The starting design is a nanobody set against human nucleoredoxin-like protein 2 (NXNL2), with all three CDR loops touching a surface of helices and loops.

Target sequence: MVDILGERHLVTCKGATVEAEAALQNKVVALYFAAARCAPSRDFTPLLCDFYTALVAEARRPAPFEVVFVSADGSSQEMLDFMRELHGAWLALPFHDPYRHELRKRYNVTAIPKLVIVKQNGEVITNKGRKQIRERGLACFQDWVEAADIFQNFSV

Starting nanobody: QLQLVESGGGLVQPGGSLRLSCEASGFTFSEYAMGWYRQAPGKQRELVAFITSGGSTNYADSVKGRFTISRDNAKNTVYLQMNSLRPEDTAIYYCAAGEYTIEWDSGSYEVTYDYWGKGTPVTVSS

The predicted pose of the binder on its target:
Amino acid sequence: MVDILGERHLVTCKGATVEAEAALQNKVVALYFAAARCAPSRDFTPLLCDFYTALVAEARRPAPFEVVFVSADGSSQEMLDFMRELHGAWLALPFHDPYRHELRKRYNVTAIPKLVIVKQNGEVITNKGRKQIRERGLACFQDWVEAADIFQNFSV
Amino acid sequence: QLQLVESGGGLVQPGGSLRLSCEASGFTFSEYAMGWYRQAPGKQRELVAFITSGGSTNYADSVKGRFTISRDNAKNTVYLQMNSLRPEDTAIYYCAAGEYTIEWDSGSYEVTYDYWGKGTPVTVSS
């Protein structure tokens, strides 16, 4: 479980609520800071979706990986539309949860999109997740899971 | 590693045209923002144009309407069509590849370039 999201609730693109602890425990977590009206976010999101789908949604043995979208959108409708249009089947902080702003400050996110890969305790594995996926594809996940000290069988 | 090789520079008279090419070697070219920068002797390197992975373009005011950036992802190549050239366009032109973002507070594009070419010289004179 990522300690920074403890007892919070997360949402799916269909509006379902899940417990952050249950959804994130024993996983590498990618915090995805982005917005629908941000052109570079829209350009990157399909690549992240392909990455996530290959590791989790279409894998015979899903990797211990989850994405938590931290929206910089101006409304909940913009956030939801963005998720439905371009996102993979990952999770998000609710639009009205003010913790979105606290996470931005904690990880010093001054520009978007930003993909921060974290351990269960919130410690940064890399703040260059976007670049690593772009340059190395699925291979970068092996480094992340090793750094997170997670031992679980999965397909890559 | 992504490598960038520029070509198409040379000597041209004022009012003339040149087309610069920058060929990338790398399997993820389509995911990079690509830019053209120039540096005249004794001056700082300055943005000329960039094109996002999604195809959106941005130009320096000094070249707007005269230069056109484009990309061909199938050929891993970015182009700069330079028309109506002026003596002040004389510089070494560099291709760059990187990551673009929107700064949270200002809404401005910000580009961090990971890779640079060696440059191709352009001289505009009589």
């Amino acid at each position: 479980m990522v300690d920074i999201l403890g007892e919070r609730h997360l949402v799916t693109c269909k509006g379902a609520t899940v417990e952050a602890e249950a959804a994130l425990q024993n996983k590498v977590v990618a915090l995805y800071f982005a917005a629908a009206r941000c052109a570079p976010s829209r350009d990157f999101t399909p690549l992240l979706c392909d990455f996530y789908t290959a590791l989790v949604a279409e894998a015979r043995r899903p990797a211990p990986f989850e994405v938590v979208f931290v929206s910089a959108d101006g409304s909940s409708q913009e956030m939801l539309d963005f998720m439905r249009e371009l996102h993979g089947a990952w999770l998000a902080l609710p639009f009205h949860d003010p913790y979105r702003h606290e996470l931005r400050k904690r990880y010093n996110v001054t520009a978007i999109p930003k993909l921060v890969i974290v351990k269960q305790n919130g410690e940064v594995i890399t703040n260059k997740g976007r670049k690593q996926i772009r340059e190395r594809g699925l291979a970068c996940f092996q480094d992340w899971v090793e750094a997170a000290d997670i031992f679980q069988n999965f397909s890559v | 590693q992504l490598q960038l090789v520029e070509s198409g520079g040379g000597l041209v008279q004022p009012g003339g045209s040149l087309r610069l090419s920058c060929e990338a070697s790398g399997f993820t070219f389509s995911e990079y923002a690509m830019g053209w920068y120039r540096q005249a002797p004794g001056k700082q390197r300055e943005l000329v144009a960039f094109i996002t992975s999604g195809g959106s373009t941005n130009y320096a005011d000094s070249v707007k309407g005269r230069f056109t950036i484009s990309r061909d992802n199938a050929k891993n190549t970015v182009y700069l069509q330079m028309n109506s050239l002026r003596p002040e366009d004389t510089a070494i032109y560099y291709c760059a590849a990187g990551e673009y973002t929107i700064e949270w507070d200002s809404g401005s594009y910000e580009v961090t370039y990971d890779y640079w070419g060696k440059g191709t010289p352009v001289t505009v004179s009589s």

Residues are numbered sequentially along each chain, not by an antibody scheme. Every structure and outcome here is a computed prediction, with no binding measured.

In CDR3, the binder's I102 and W104 form backbone hydrogen bonds with target loop residues I112 and T110, while its Y100 rests against target A39, P40 and D43. The binder's E99 and D114 make salt bridges to a target helix bearing R130, K131 and R134, and its Y32 and Y115 hydrogen bond to E135 on that helix. This design is the first reference, the running best against which a variant is judged.

Q: What follows from E31W in CDR1 with Y115D in CDR3?

A: The pair is computed to be neutral, and the reference stays. W31 lies against target L47 and R134, as the glutamate does. D115 trades a hydrogen bond with target E135 for a like charge beside it, while binder F27 gains contacts and T28 loses them. Gains and losses may cancel, but neither replacement is isolated.

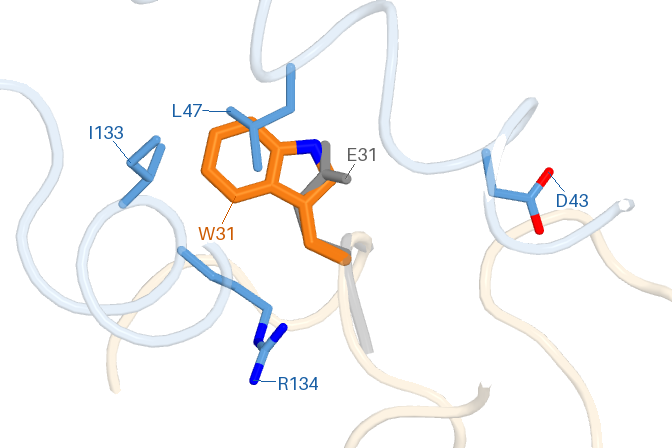
E31W, with the old side chain in gray, the new in orange, and target D43, L47, I133 and R134 in blue. Only one of the repeated predictions is pictured each time, with dashes for its possible hydrogen bonds; the text follows the consensus of the predictions, so the two can differ.

Q: How does E31D fare alongside S53M in CDR2?

A: This variant is computed to be unfavorable and is dropped. The shorter D31 keeps target R134 but no longer reaches L47. M53 settles against target D43, which serine only grazes. A nonpolar side chain may be a poor partner for that carboxylate, though either replacement could be responsible.

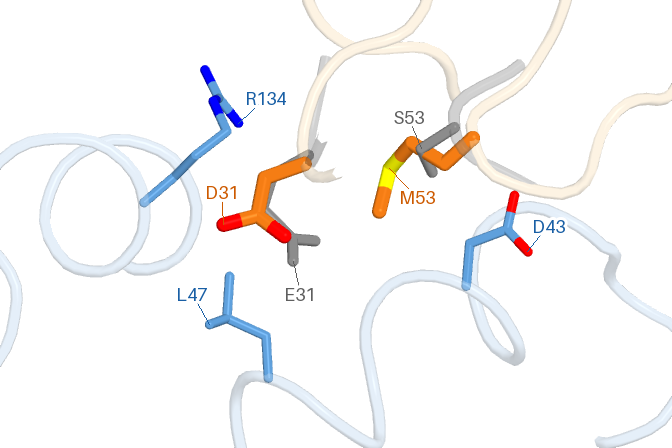
E31D and S53M, shown with target D43, L47 and R134.

Q: What if E31D is paired with E99D in CDR3?

A: The result is computed to be slightly favorable, and both replacements enter the reference. D31 here touches both target L47 and R134. D99 keeps the salt bridges to target R130 and R134 but loses its packing against R130, and binder Y100 loses hydrogen bonds. The contacts do not explain the small gain.

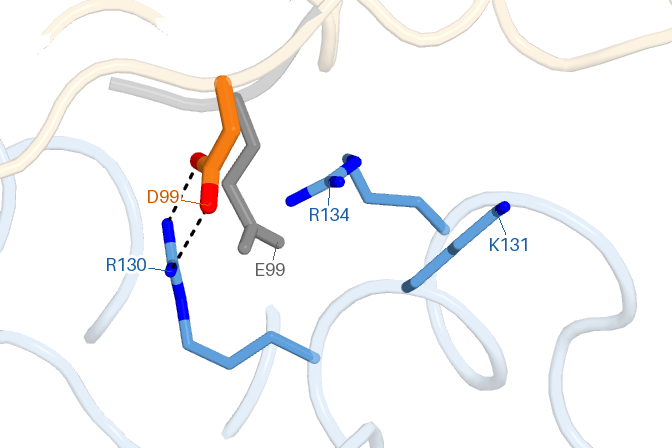
E99D, shown with target R130, K131 and R134.

Q: What is the effect of the reversal D99E together with E110Y, both in CDR3?

A: It is computed to be favorable, making this variant the reference. The longer E99 lies against target R130 and R134 while retaining both salt bridges. Binder D31 now bridges to the same arginines and exchanges target L47 for F44. Y110 makes no lasting contact, whereas the glutamate brushes target A111. A closer fit of acids around the arginines is a plausible cause, although Y110 may also contribute.

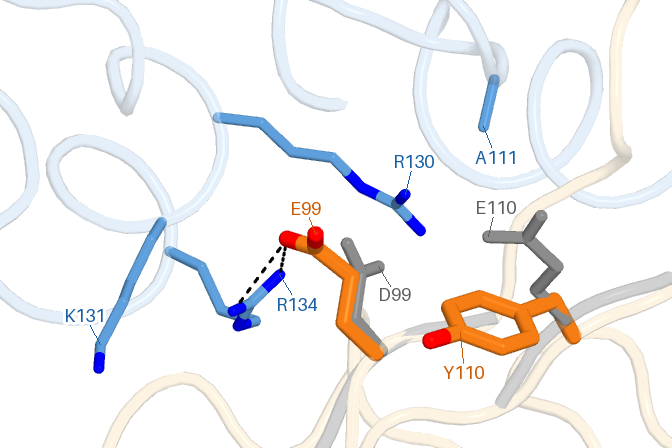
D99E and E110Y, shown with target A111, R130, K131 and R134.

Q: How do the CDR3 replacements E103T and Y110E compare with the reference?

A: They are computed to be unfavorable, so neither is kept. Either side chain at 103 only skims target T110 and A111, and E110 regains its faint contact with A111. Binder D105 loses a salt bridge to target R104, and W104 shifts its contacts, but the edited positions themselves offer no clear explanation.

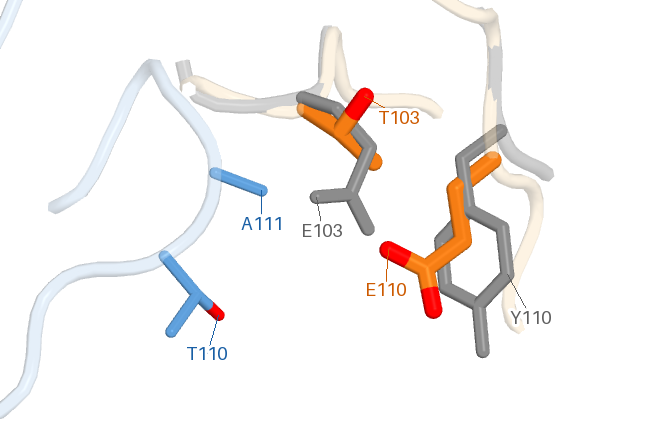
E103T and Y110E, shown with target T110 and A111.

Q: What happens when Y110E comes with F50Y in CDR2?

A: The combination is computed to be strongly unfavorable and is discarded. Neither F50 nor Y110 steadily touches the target in the reference, yet the variant cannot be placed with confidence. The added hydroxyl at 50 might disturb how the binder supports its loops, but there are no reliable contacts to check.

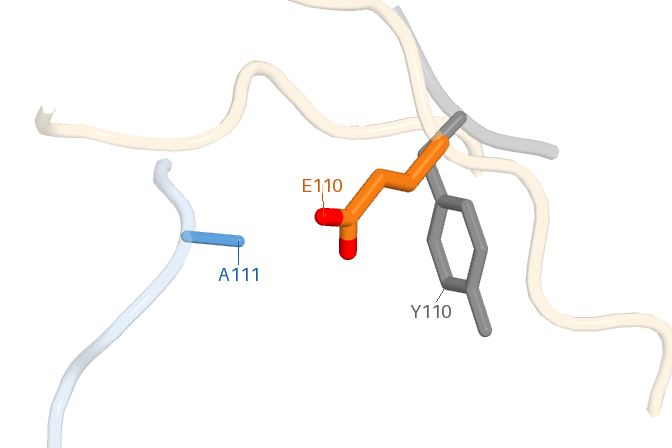
Y110E, shown with target A111.

Q: And when Y110E comes with S53T in CDR2?

A: This pairing is computed to be unfavorable, and the reference holds. T53 hydrogen bonds to target D43, which serine hardly reaches, and binder Y100 does so too. However, binder D31 loses target F44 and its salt bridges to R130 and R134. Those losses may outweigh the new hydrogen bonds, so a local gain needs weighing against the whole interface.

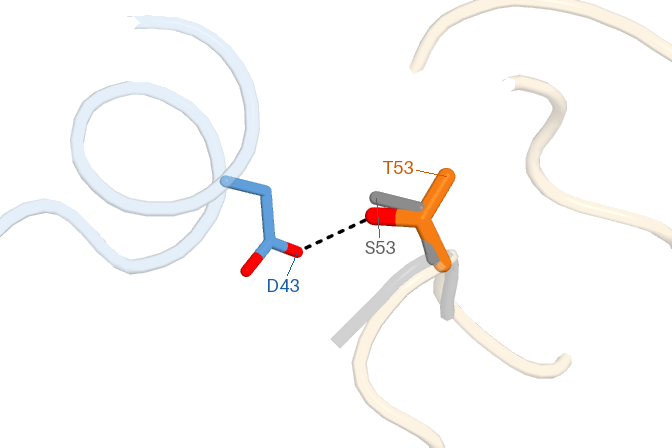
S53T, shown with target D43.

Q: What comes of D105P with Y110E, both in CDR3?

A: The variant is computed to be favorable, and both replacements are carried forward. P105 gives up the aspartate's salt bridge to target R104 and only grazes it. The neighboring W104 gains target A35 while leaving F33 and V109. Proline restricts the backbone and may hold the loop in a suitable shape, though it is not tested alone.

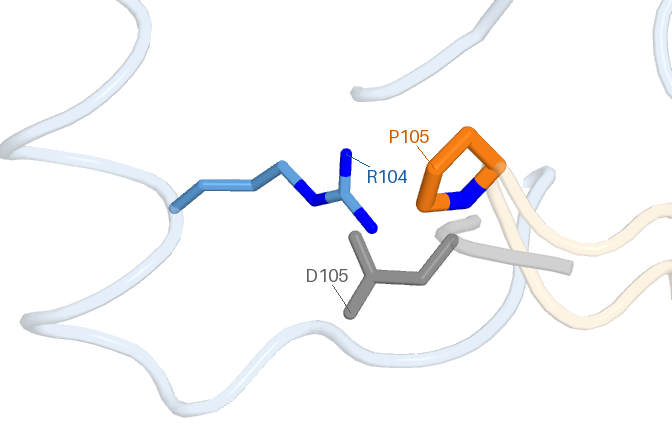
D105P, shown with target R104.

Q: What does S53Y do by itself in CDR2?

A: It is computed to be slightly favorable and joins the reference. Like serine, Y53 makes only glancing contact with target D43. The gains lie elsewhere: binder Y100 presses against D43 and hydrogen bonds to it, and D31 regains target L47. The benefit therefore seems indirect, perhaps from the ring settling its neighbors.

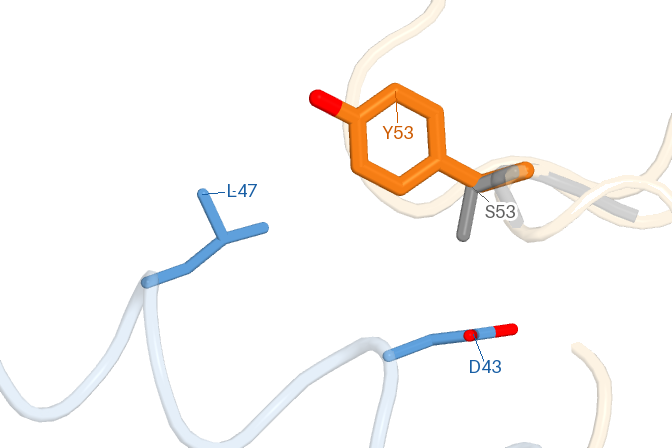
S53Y, shown with target D43 and L47.

Q: How does the design respond to Y115V at the end of CDR3?

A: This replacement is computed to be strongly unfavorable and is rejected. Valine cannot make the tyrosine's hydrogen bond to target E135 and finds no stable contact. Binder Y32 also loses its bond to E135, and D31 loses its arginine salt bridges. Y115 may help organize this polar network. Since Y115D is tolerated alongside E31W in the starting design, the lost hydrogen bond alone may not explain the cost.

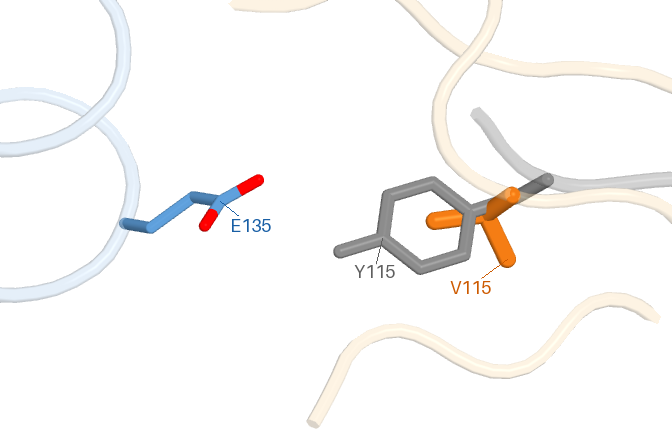
Y115V, shown with target E135.

Q: What results from E99W, T101L and E103F together in CDR3?

A: The set is computed to be strongly unfavorable, leaving the reference unchanged. In the reference, E99 pairs with target R130 and R134, T101 rests on I112, and E103 skims T110 and A111. The variant has no trustworthy placement. Removing the acid and crowding the loop with hydrophobic groups could both hurt, but their effects cannot be separated.

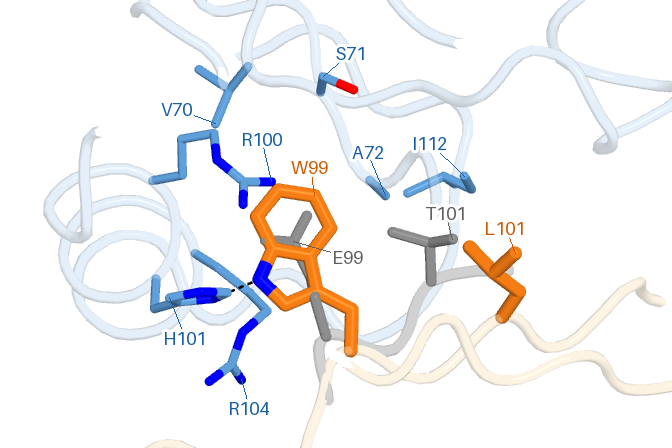
E99W and T101L, with the old binder laid onto the new pose near target V70, S71, A72, R100, H101, R104 and I112.

Q: What about F27Y in CDR1?

A: The change is computed to be neutral and is not adopted. Y27 reaches target E135, whereas F27 has no persistent contact in the current reference, and binder D31 adds a backbone hydrogen bond to target R134. These extra contacts bring no clear advantage.

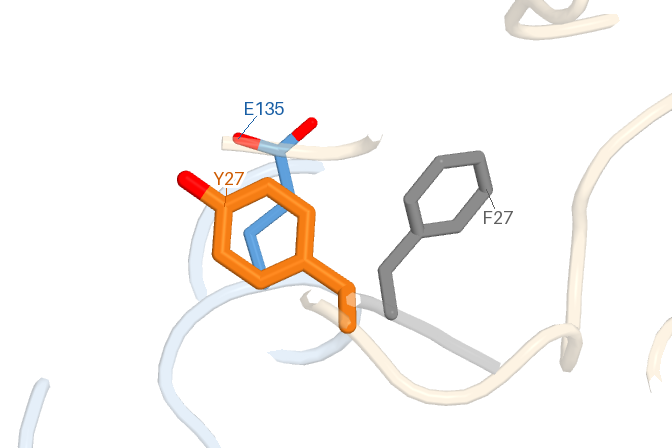
F27Y, shown with target E135.

Q: How do the reversals Y53S and P105D fare with S108T in CDR3?

A: Together they are computed to be strongly unfavorable, and none is retained. Position 53 still only brushes target D43, while 105 and 108 lack steady contacts before and after. Binder W104 moves from target A35 and R37 toward A72 and R104, and D31 loses L47. This fits an indirect, shaping role for Y53 and P105, though S108T may share the blame.

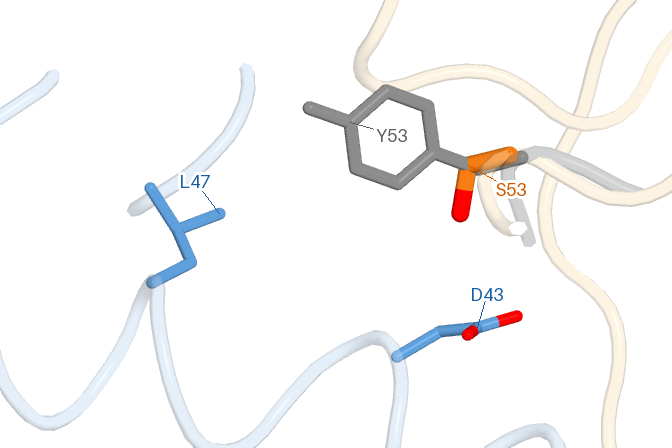
Y53S, shown with target D43 and L47.

Q: What if Y53S and P105D come with E103V in CDR3 instead?

A: This too is computed to be strongly unfavorable, so the reference stands. S53 gains a hydrogen bond to target D43, V103 remains as peripheral as the glutamate, and D105 just reaches target R104. Binder W104 again picks up target A72 and R104, while D31 loses its salt bridges. The shared reversals are likely suspects, but each variant carries a third replacement.

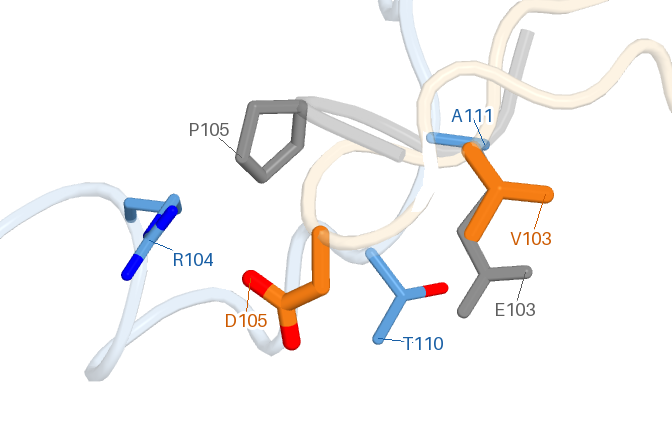
E103V and P105D, shown with target R104, T110 and A111.

Q: What is the effect of S30R, S56R and Y113F, one in each CDR?

A: The trio is computed to be slightly favorable and becomes the reference. Whereas S30 only grazes target L47 and R134, the long R30 lies along L47, hydrogen bonds to the P46 backbone and forms a salt bridge with D50. R56 gains a faint contact with target A39, and neither ring at 113 engages the target steadily. R30 offers the most visible explanation, but its contribution is not isolated.

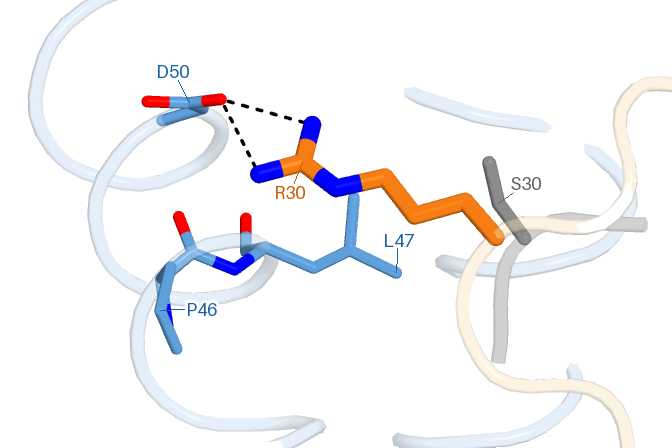
S30R, shown with target P46, L47 and D50.

Q: What do T101K and E103Q do in CDR3?

A: They are computed to be strongly unfavorable and are set aside. In the reference, T101 sits against target I112 and E103 lies at the fringe of T110 and A111. No dependable binding arrangement emerges for the variant. A long, charged lysine may fit poorly against isoleucine, though E103Q could matter as well.

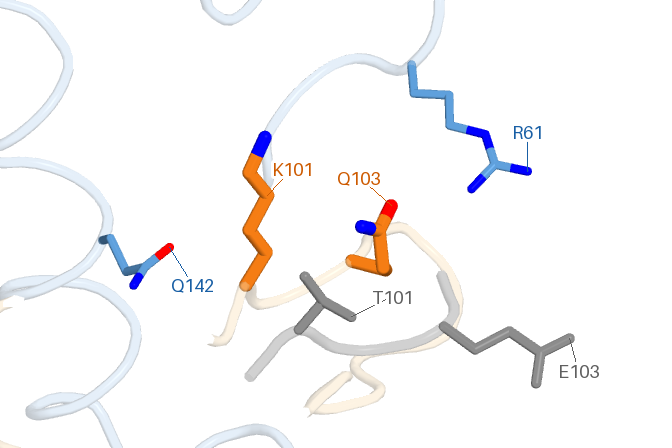
T101K and E103Q, with the old binder laid onto the new pose near target R61 and Q142.

Q: How does Y32W in CDR1 turn out?

A: It is computed to make little difference, and tyrosine stays. W32 keeps the contact with target R134 and lies against E135 instead of hydrogen bonding to it, while binder D114 loses its salt bridge to target K131. The larger ring may make up for the lost polar contacts.

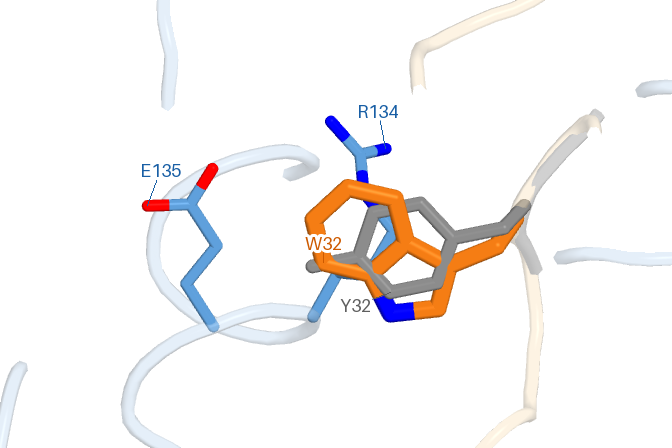
Y32W, shown with target R134 and E135.

The best design overall differs from the start by S30R, E31D, S53Y, S56R, D105P and Y113F. It is computed to be far more favorable than the starting nanobody, and its interface is predicted with confidence.

Final nanobody: QLQLVESGGGLVQPGGSLRLSCEASGFTFRDYAMGWYRQAPGKQRELVAFITYGGRTNYADSVKGRFTISRDNAKNTVYLQMNSLRPEDTAIYYCAAGEYTIEWPSGSYEVTFDYWGKGTPVTVSS

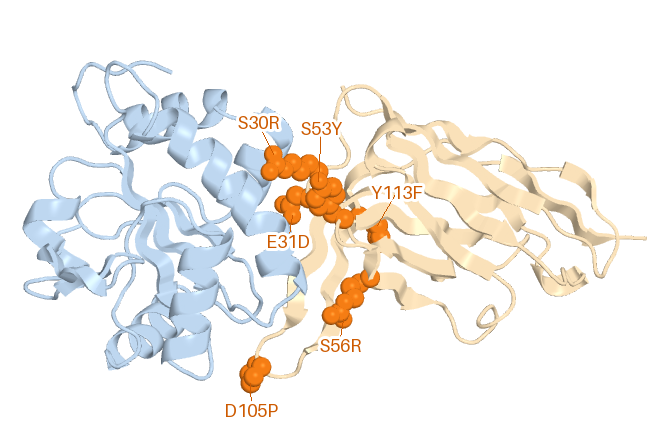
The whole final complex, with the target in pale blue, the binder in pale orange and the side chains that differ from the start as orange spheres.

The predictions favor a binder that meets the target's R130, K131 and R134 with acids, here D31, E99 and D114. Beside target E135 they favor tyrosine at binder position 115 and accept either tyrosine or tryptophan at 32. The binder's Y100 and the backbone of G54 supply hydrogen bonds to target D43, and arginine at 30 appears to suit target D50.

The modelled interface also rests on CDR3 pairing its backbone with target T110 and I112, with a compact T101, a hydrophobic I102 against target C38 and P40, and a broad W104 reaching target A35 and A72. Positions 102 and 104 are never varied, so their importance is inferred from contacts. Tyrosine at 53 and, less certainly, proline at 105 are favored despite scarcely touching the target. The predictions argue against valine at 115 and against undoing Y53 and P105 together. On the evidence of combined replacements only, they also discourage tryptophan at 99, leucine or lysine at 101, tyrosine at 50 and replacing E103.